Mutating a nanobody against a TraR/DksA family regulator

The target is a TraR/DksA family transcriptional regulator from a Verrucomicrobiota bacterium.

Target sequence: MKPAPNAIPSKWAWHHRTLLRLRKDLLKARDEHEHAARVPHERGGADLLDVAEDEVELRTLRAEMAQEDTELGEIEAALKRLQKGTYGICEVTGEPIAEARLRALPWTRLSKNAAVRLERANGRRPA

Starting nanobody, numbered sequentially along its chain: DVQLQASGGGSVQAGGSLRLSCVASQNISRFSSLGWYRQVPGSQRERVALIILRVPEYAGSVEGRFTISRDNAKNSIYLQMNNLKPEDSAVYYCRAMNDDDYWGQGTQVTVSS

The two are predicted to dock like this:
Amino acid sequence: MKPAPNAIPSKWAWHHRTLLRLRKDLLKARDEHEHAARVPHERGGADLLDVAEDEVELRTLRAEMAQEDTELGEIEAALKRLQKGTYGICEVTGEPIAEARLRALPWTRLSKNAAVRLERANGRRPA
Amino acid sequence: DVQLQASGGGSVQAGGSLRLSCVASQNISRFSSLGWYRQVPGSQRERVALIILRVPEYAGSVEGRFTISRDNAKNSIYLQMNNLKPEDSAVYYCRAMNDDDYWGQGTQVTVSS
């Protein structure tokens, strides 16, 4: 007998396919940005404007890659929740996450209210 | 706080086209999901098209006829609606989401046979 213990329910089939498409898109974008960041820069001169422009470009690429890494992490965690059978349950409240919310944010682990409260506690408080 | 202003609705005959616009009061690049929903009186609001991160997604009833797009420089989301049918008649609402959830006030689309 070979069945996986956590077959993905048909109610989540769309969410599973969508998460896989998002992952594929993000991996492609991440690889392109990583390649662009590693290409040697040919410098025609060493003046301050050329150096400043190179630094801004590299910071932009690194910021984009950091954002993509964060998004990929959320998607991978959501795919694991699908496999474990815990997808669609708010991690803070234990209640089901609204279907409309999962359609728009298929990686979310939190209800709308829980996400807003968590963001306020983490993102708006001085250290 | 984000405000969304939808426009571009109107009356057209079946087979016609309309383009809806939705202008946000803040930079739309901050949202993880952007899109359009529609509602006929007495029914629940239904999804029409979303951009989820960068990937467009359409309801089956509109795929091939409608195109969602965005213009970050204008803080705007668009819905190009071609080959309109009477069943497309509804109030159309734009939506923007990250942890918060924001709705536009809606714009009426009426398609006559």
């Amino acid at each position: 007998m070979k069945p996986a213990p956590n077959a993905i329910p048909s109610k989540w089939a769309w969410h599973h396919r969508t998460l896989l498409r998002l992952r594929k898109d993000l991996l492609k974008a991440r690889d392109e940005h990583e390649h662009a960041a590693r290409v040697p820069h040919e410098r025609g001169g060493a003046d301050l404007l050329d150096v400043a422009e190179d630094e801004v470009e590299l910071r932009t690429l690194r910021a984009e890659m950091a954002q993509e890494d964060t998004e990929l992490g959320e998607i991978e965690a959501a795919l694991k929740r699908l496999q474990k059978g815990t997808y669609g349950i708010c991690e803070v409240t234990g209640e089901p996450i609204a279907e409309a919310r999962l359609r728009a944010l298929p990686w979310t682990r939190l209800s709308k209210n829980a996400a807003v409260r968590l963001e306020r506690a983490n993102g708006r408080r001085p250290a | 706080d984000v405000q969304l202003q939808a426009s571009g609705g109107g009356s057209v005959q079946a087979g016609g086209s309309l383009r809806l616009s939705c202008v946000a009061s803040q930079n739309i690049s901050r949202f993880s999901s952007l899109g359009w929903y529609r509602q006929v009186p007495g029914s629940q609001r239904e999804r029409v098209a979303l951009i989820i991160l960068r990937v467009p997604e359409y309801a089956g009833s509109v795929e091939g006829r409608f195109t969602i797009s965005r213009d970050n420089a204008k803080n705007s989301i668009y819905l190009q609606m071609n080959n309109l049918k009477p069943e497309d008649s509804a109030v159309y609402y734009c939506r923007a989401m990250n942890d918060d959830d924001y709705w536009g006030q809606g714009t009426q689309v009426t398609v006559s046979s």

All structures and binding effects described here are computed predictions, not measurements.

Problem: The binder's Ile52, in CDR2, packs against the target's Trp14, Leu22, Pro106 and Trp107. Is I52R predicted to help or hurt binding?

Solution: It hurts, and the model finds no reliable pose. Arginine probably pays for bringing a charge into a hydrophobic cluster.

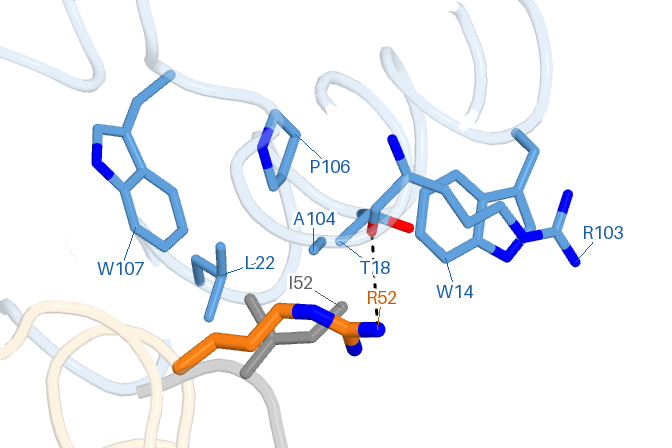
I52R near target Trp14, Leu22 and Trp107, with the old side chain gray, the new one orange and target residues blue. Only one of the repeated predictions is pictured each time, with dashes for its possible hydrogen bonds; only those that persist from model to model count as bonds in the text.

Problem: Arg54, also in CDR2, forms a salt bridge with the target's Asp25. How would predicted binding shift with R54E?

Solution: It would likely weaken greatly, with no dependable pose. Reversing the charge presumably turns attraction to Asp25 into repulsion.

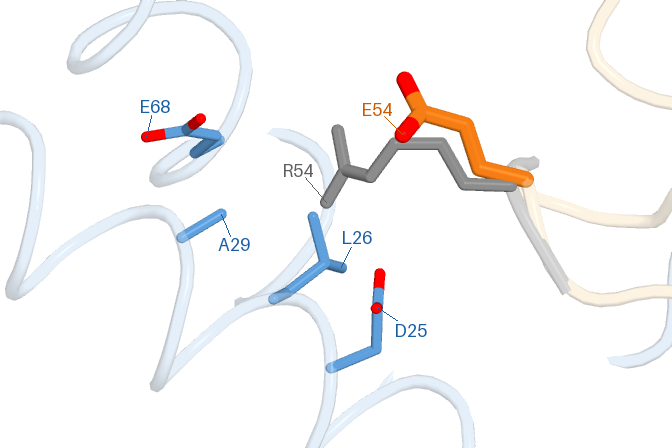
R54E overlaid on the earlier pose, near target Asp25 and Glu68.

Problem: I52K puts lysine in place of the isoleucine touching the target's two tryptophans. Would the modelled grip loosen?

Solution: Yes, and the binder's placement becomes uncertain. Lysine is slimmer than arginine, but its charge probably suits this nonpolar patch no better.

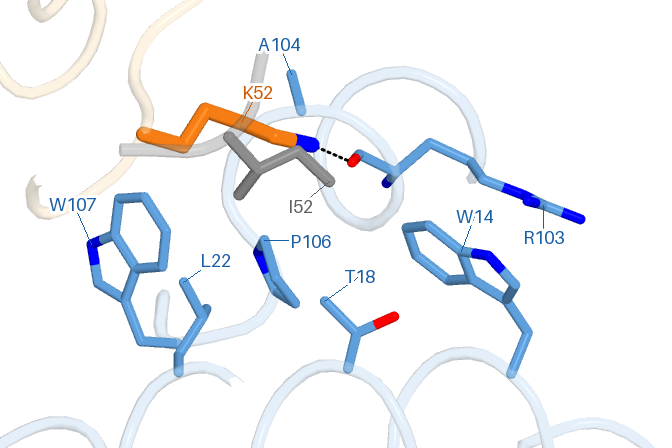
I52K near target Trp14, Leu22 and Trp107.

Problem: Leu53 in CDR2 rests on the target's Leu22, Glu71 and Trp107. Does L53Q bring stronger predicted binding than the working design, still the starting sequence?

Solution: No, it weakens sharply, and no convincing pose emerges. A polar amide likely cannot replace leucine's snug packing against Leu22 and Trp107.

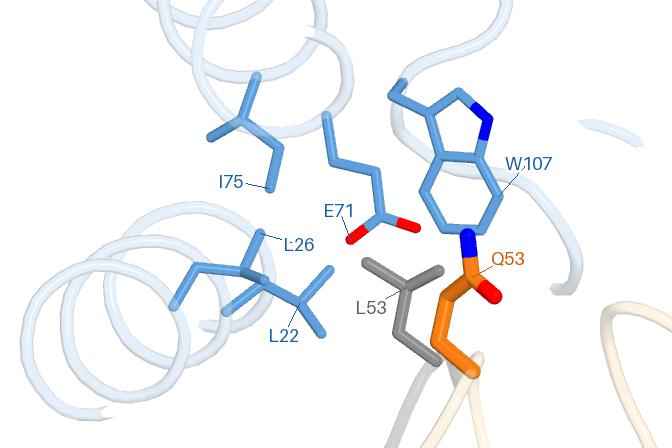
L53Q near target Leu22, Glu71 and Trp107.

Problem: I52E brings a negative charge to where Ile52 meets the target's Leu22 and Pro106. Is it neutral for predicted binding?

Solution: No, it is detrimental, leaving the pose unresolved. Both signs of charge fare poorly, which suggests that the lost isoleucine packing is what matters.

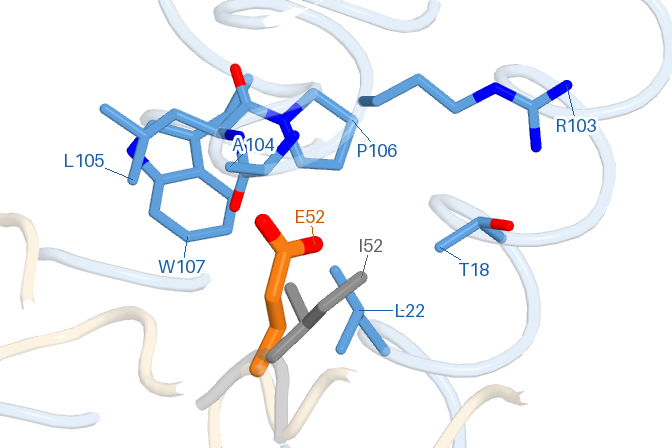
I52E overlaid on the earlier pose, near target Leu22, Pro106 and Trp107.

Problem: Leu50 in CDR2 lies against the target's Ala104. Should L50K help or hurt in the model?

Solution: It hurts, and no trustworthy pose results. Alanine offers lysine no charge partner, and the target's neighboring Arg103 may repel it.

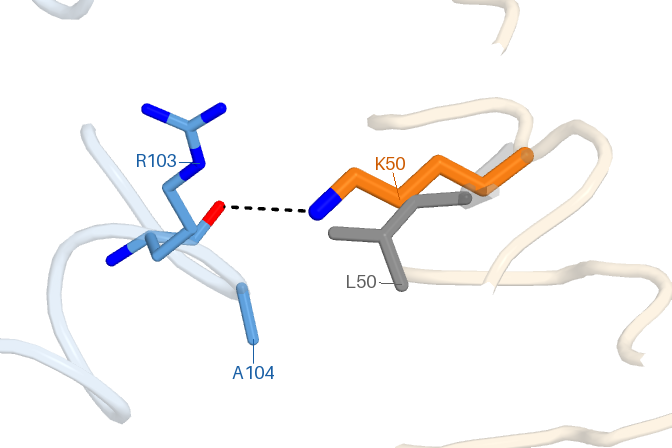
L50K near target Arg103 and Ala104.

Problem: L53Y sets an aromatic ring where leucine contacts the target's Leu22, Glu71 and Trp107. How would computed binding shift?

Solution: It would likely fall a long way, with no settled pose. Tyrosine may be too bulky here, and its hydroxyl may be costly to bury.

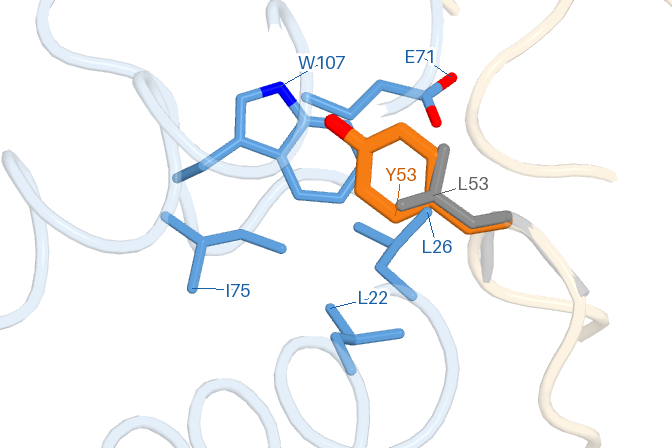
L53Y overlaid on the earlier pose, near target Leu22, Glu71 and Trp107.

Problem: I52W enlarges the side chain touching the target's Trp14, Leu22, Pro106 and Trp107. Would this variant be expected to lose grip?

Solution: Yes, badly, and the model cannot place it reliably. Hydrophobic character alone seems insufficient, since the large indole probably overfills the space.

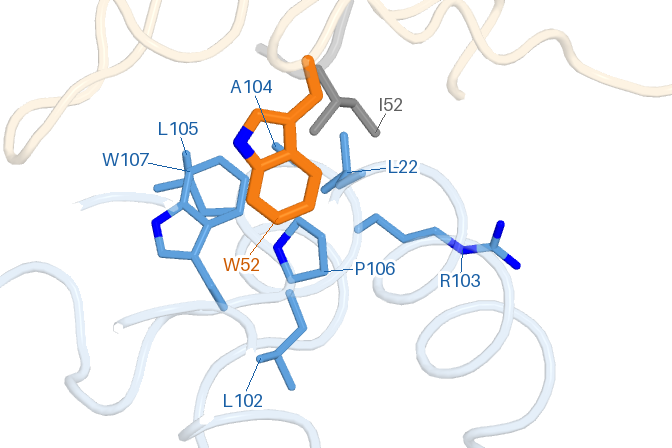
I52W overlaid on the earlier pose, near target Leu22, Pro106 and Trp107.

Problem: L53F offers a ring without a hydroxyl in place of leucine's contacts with the target's Leu22, Glu71 and Trp107. Does predicted binding get stronger?

Solution: No, it weakens, though less than with tyrosine or glutamine. The pose is again uncertain, but the pattern suggests that position 53 prefers both a nonpolar side chain and leucine's shape.

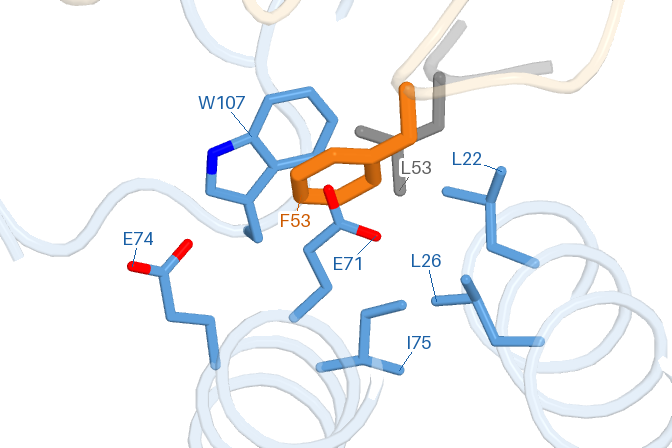
L53F near target Leu22, Glu71 and Trp107.

Problem: Ser32 in CDR1 touches the target's Trp107. Is S32R a neutral change for modelled binding?

Solution: No, it is highly beneficial, and the variant becomes the working design. Arg32 keeps the Trp107 contact and adds a salt bridge to the target's Glu74. Its long side chain can apparently lie along the ring while reaching an acid that serine cannot.

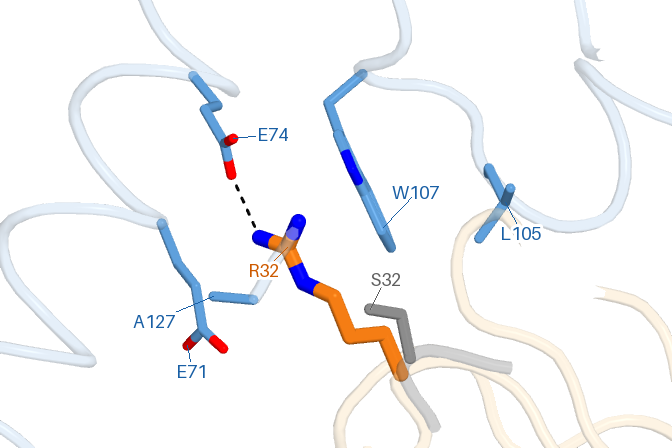
S32R near target Glu71, Glu74 and Trp107.

Problem: In the working design, Asp101 in CDR3 forms a salt bridge with the target's Lys112. Does D101G help or hurt predicted binding?

Solution: It helps, and the mutation is carried forward alongside S32R. Gly101 makes no steady contact, but the binder's Asp100 takes over the Lys112 bridge and no longer sits near the target's like-charged Glu119. The binder's Met97 also gains packing on target Leu105. Glycine's flexibility probably lets the loop settle more comfortably.

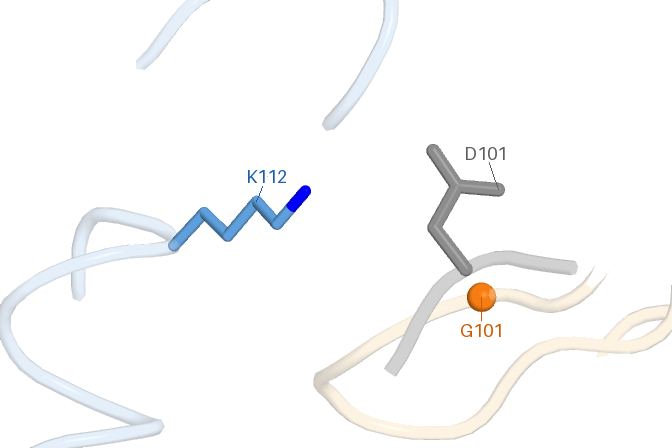
D101G near target Lys112.

Problem: Asp99 in CDR3 makes a salt bridge and a backbone hydrogen bond with the target's Arg101, packs on Ala115 and sits near the like charge of Glu119. How would D99R shift predicted binding?

Solution: It would likely weaken severely, and no reliable pose remains. Any relief near Glu119 is probably outweighed by trading the Arg101 bridge for repulsion.

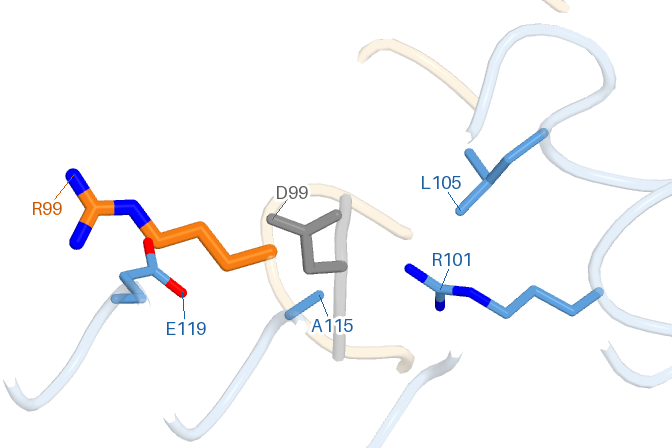
D99R overlaid on the earlier pose, near target Arg101, Ala115 and Glu119.

Problem: The binder's Arg32 engages the target's Glu74 and Trp107. If R32S restores serine while Gly101 stays, does the modelled grip loosen?

Solution: Yes, by a large margin. Serine still touches Trp107 but loses Glu74, which supports the salt bridge as the main source of arginine's advantage.

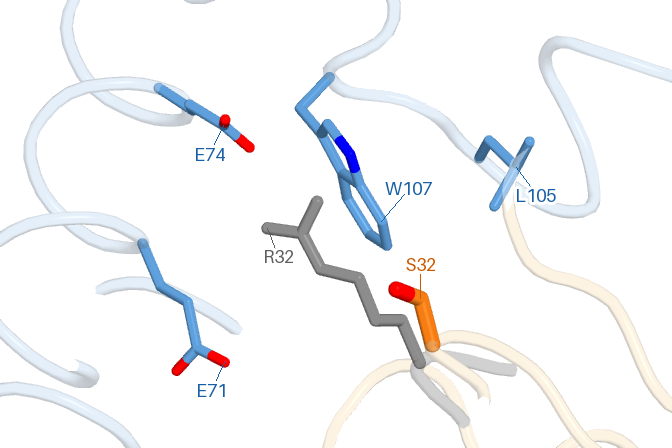
R32S near target Glu74 and Trp107.

Problem: Ser33 in CDR1 packs on the target's Ala104 and hydrogen-bonds to its backbone. Does S33R give stronger predicted binding than the working design?

Solution: No, it is far weaker, and the binder adopts a different pose. There Arg33 forms salt bridges with the target's Glu53, Asp54 and Glu57, packs on Glu53 and lies near the like-charged Arg43. Arginine probably cannot fit beside Ala104, and new bridges elsewhere do not compensate.

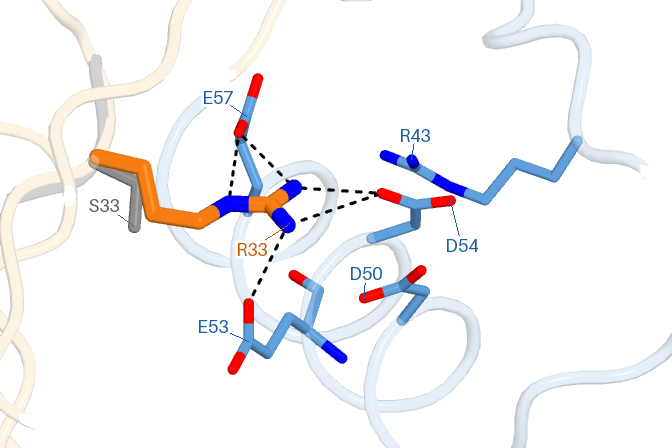
S33R near target Arg43, Glu53, Asp54 and Glu57, with the earlier binder overlaid on the variant's pose.

Problem: I52V trims one carbon from the side chain packed against the target's Trp14, Leu22, Pro106 and Trp107. Is it neutral in the prediction?

Solution: No, it is very detrimental, and no dependable pose is found. Valine may leave a gap, although the contacts do not explain why so small a change costs more than a charge does.

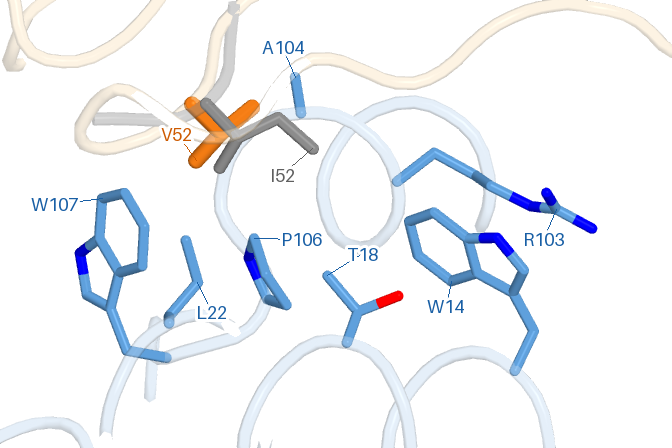
I52V overlaid on the earlier pose, near target Trp14, Leu22 and Trp107.

Problem: In the working design, the binder's Arg54 bridges to both Asp25 and Glu71 of the target. Is R54V expected to help or hurt binding?

Solution: It hurts. Val54 only grazes the target's Leu22 and Asp25. The binder's Ile52 loses target Leu22, and its Val55 trades target Asp25 for Arg21, while its Arg47 and Leu50 gain packing on target Arg103. These shifts apparently cannot replace two salt bridges.

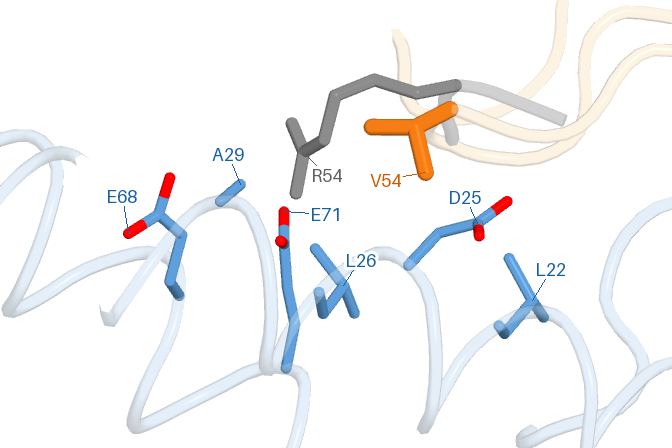
R54V near target Leu22, Asp25 and Glu71.

Problem: Val55 in CDR2 packs on the target's Leu22 and Asp25. How would predicted binding shift with V55I?

Solution: It would probably stay about the same, so the working design keeps valine. Ile55 touches the same two residues, while the binder's Glu57 loses a salt bridge with target Arg21. There seems to be room for the extra carbon but no net reward.

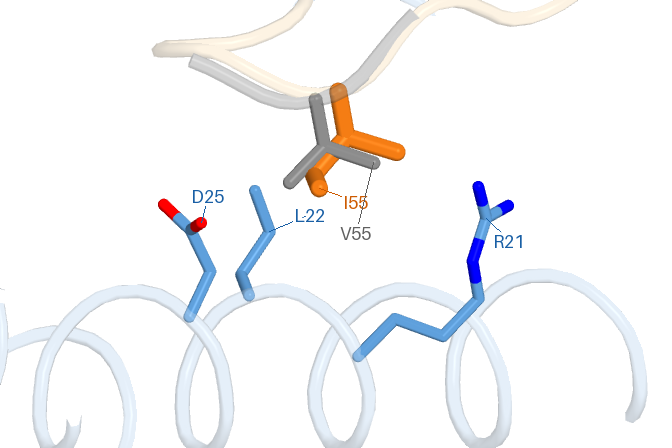
V55I near target Arg21, Leu22 and Asp25.

Problem: R32P puts proline in place of the arginine that contacts the target's Glu74 and Trp107. Would the computed grip loosen?

Solution: Yes. Pro32 packs on the target's Leu105 and Trp107, but the Glu74 bridge is gone and the binder's Met97 loses Leu105. Proline's nonpolar packing may explain why it costs less than serine.

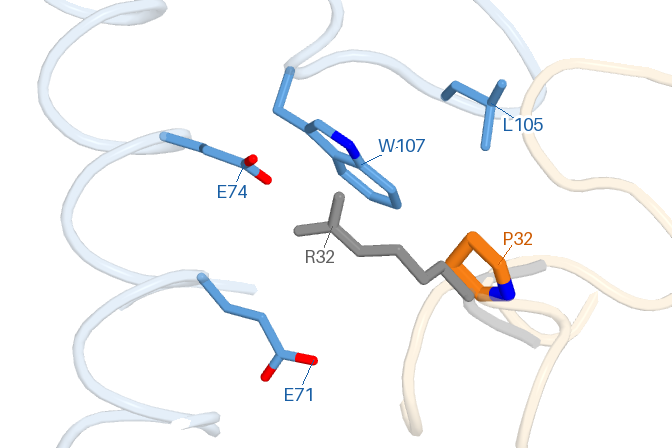
R32P near target Glu74, Leu105 and Trp107.

The best design across these steps is S32R+D101G. It is predicted to bind far better than the start, with moderate confidence in its modelled interface.

Final sequence: DVQLQASGGGSVQAGGSLRLSCVASQNISRFRSLGWYRQVPGSQRERVALIILRVPEYAGSVEGRFTISRDNAKNSIYLQMNNLKPEDSAVYYCRAMNDDGYWGQGTQVTVSS

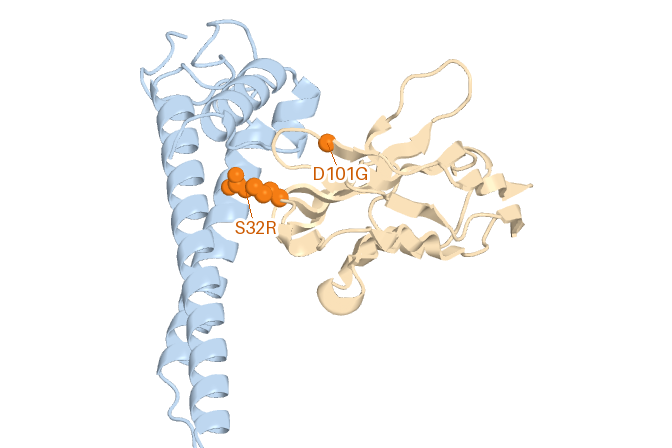
The final complex, with the target pale blue, the binder pale orange and the mutated positions as orange spheres.

The predictions favor a closely fitted hydrophobic core, with the binder's Ile52 and Leu53 against the target's Leu22 and Trp107. Every replacement tried at these two positions fares worse, whether charged, polar, aromatic or smaller. Position 55 accepts valine or isoleucine. Against the target's Ala104, the models prefer a nonpolar Leu50 and a small, hydrogen-bonding Ser33 to long, positive side chains.

Around that core, the predictions favor matched charges: binder Arg32 for target Glu74, Arg54 for Asp25 and Glu71, Asp99 for Arg101, and Asp100 for Lys112, helped by a flexible glycine at binder position 101. They argue against removing or reversing the charges at 32, 54 and 99, and against burying a new charge in the core.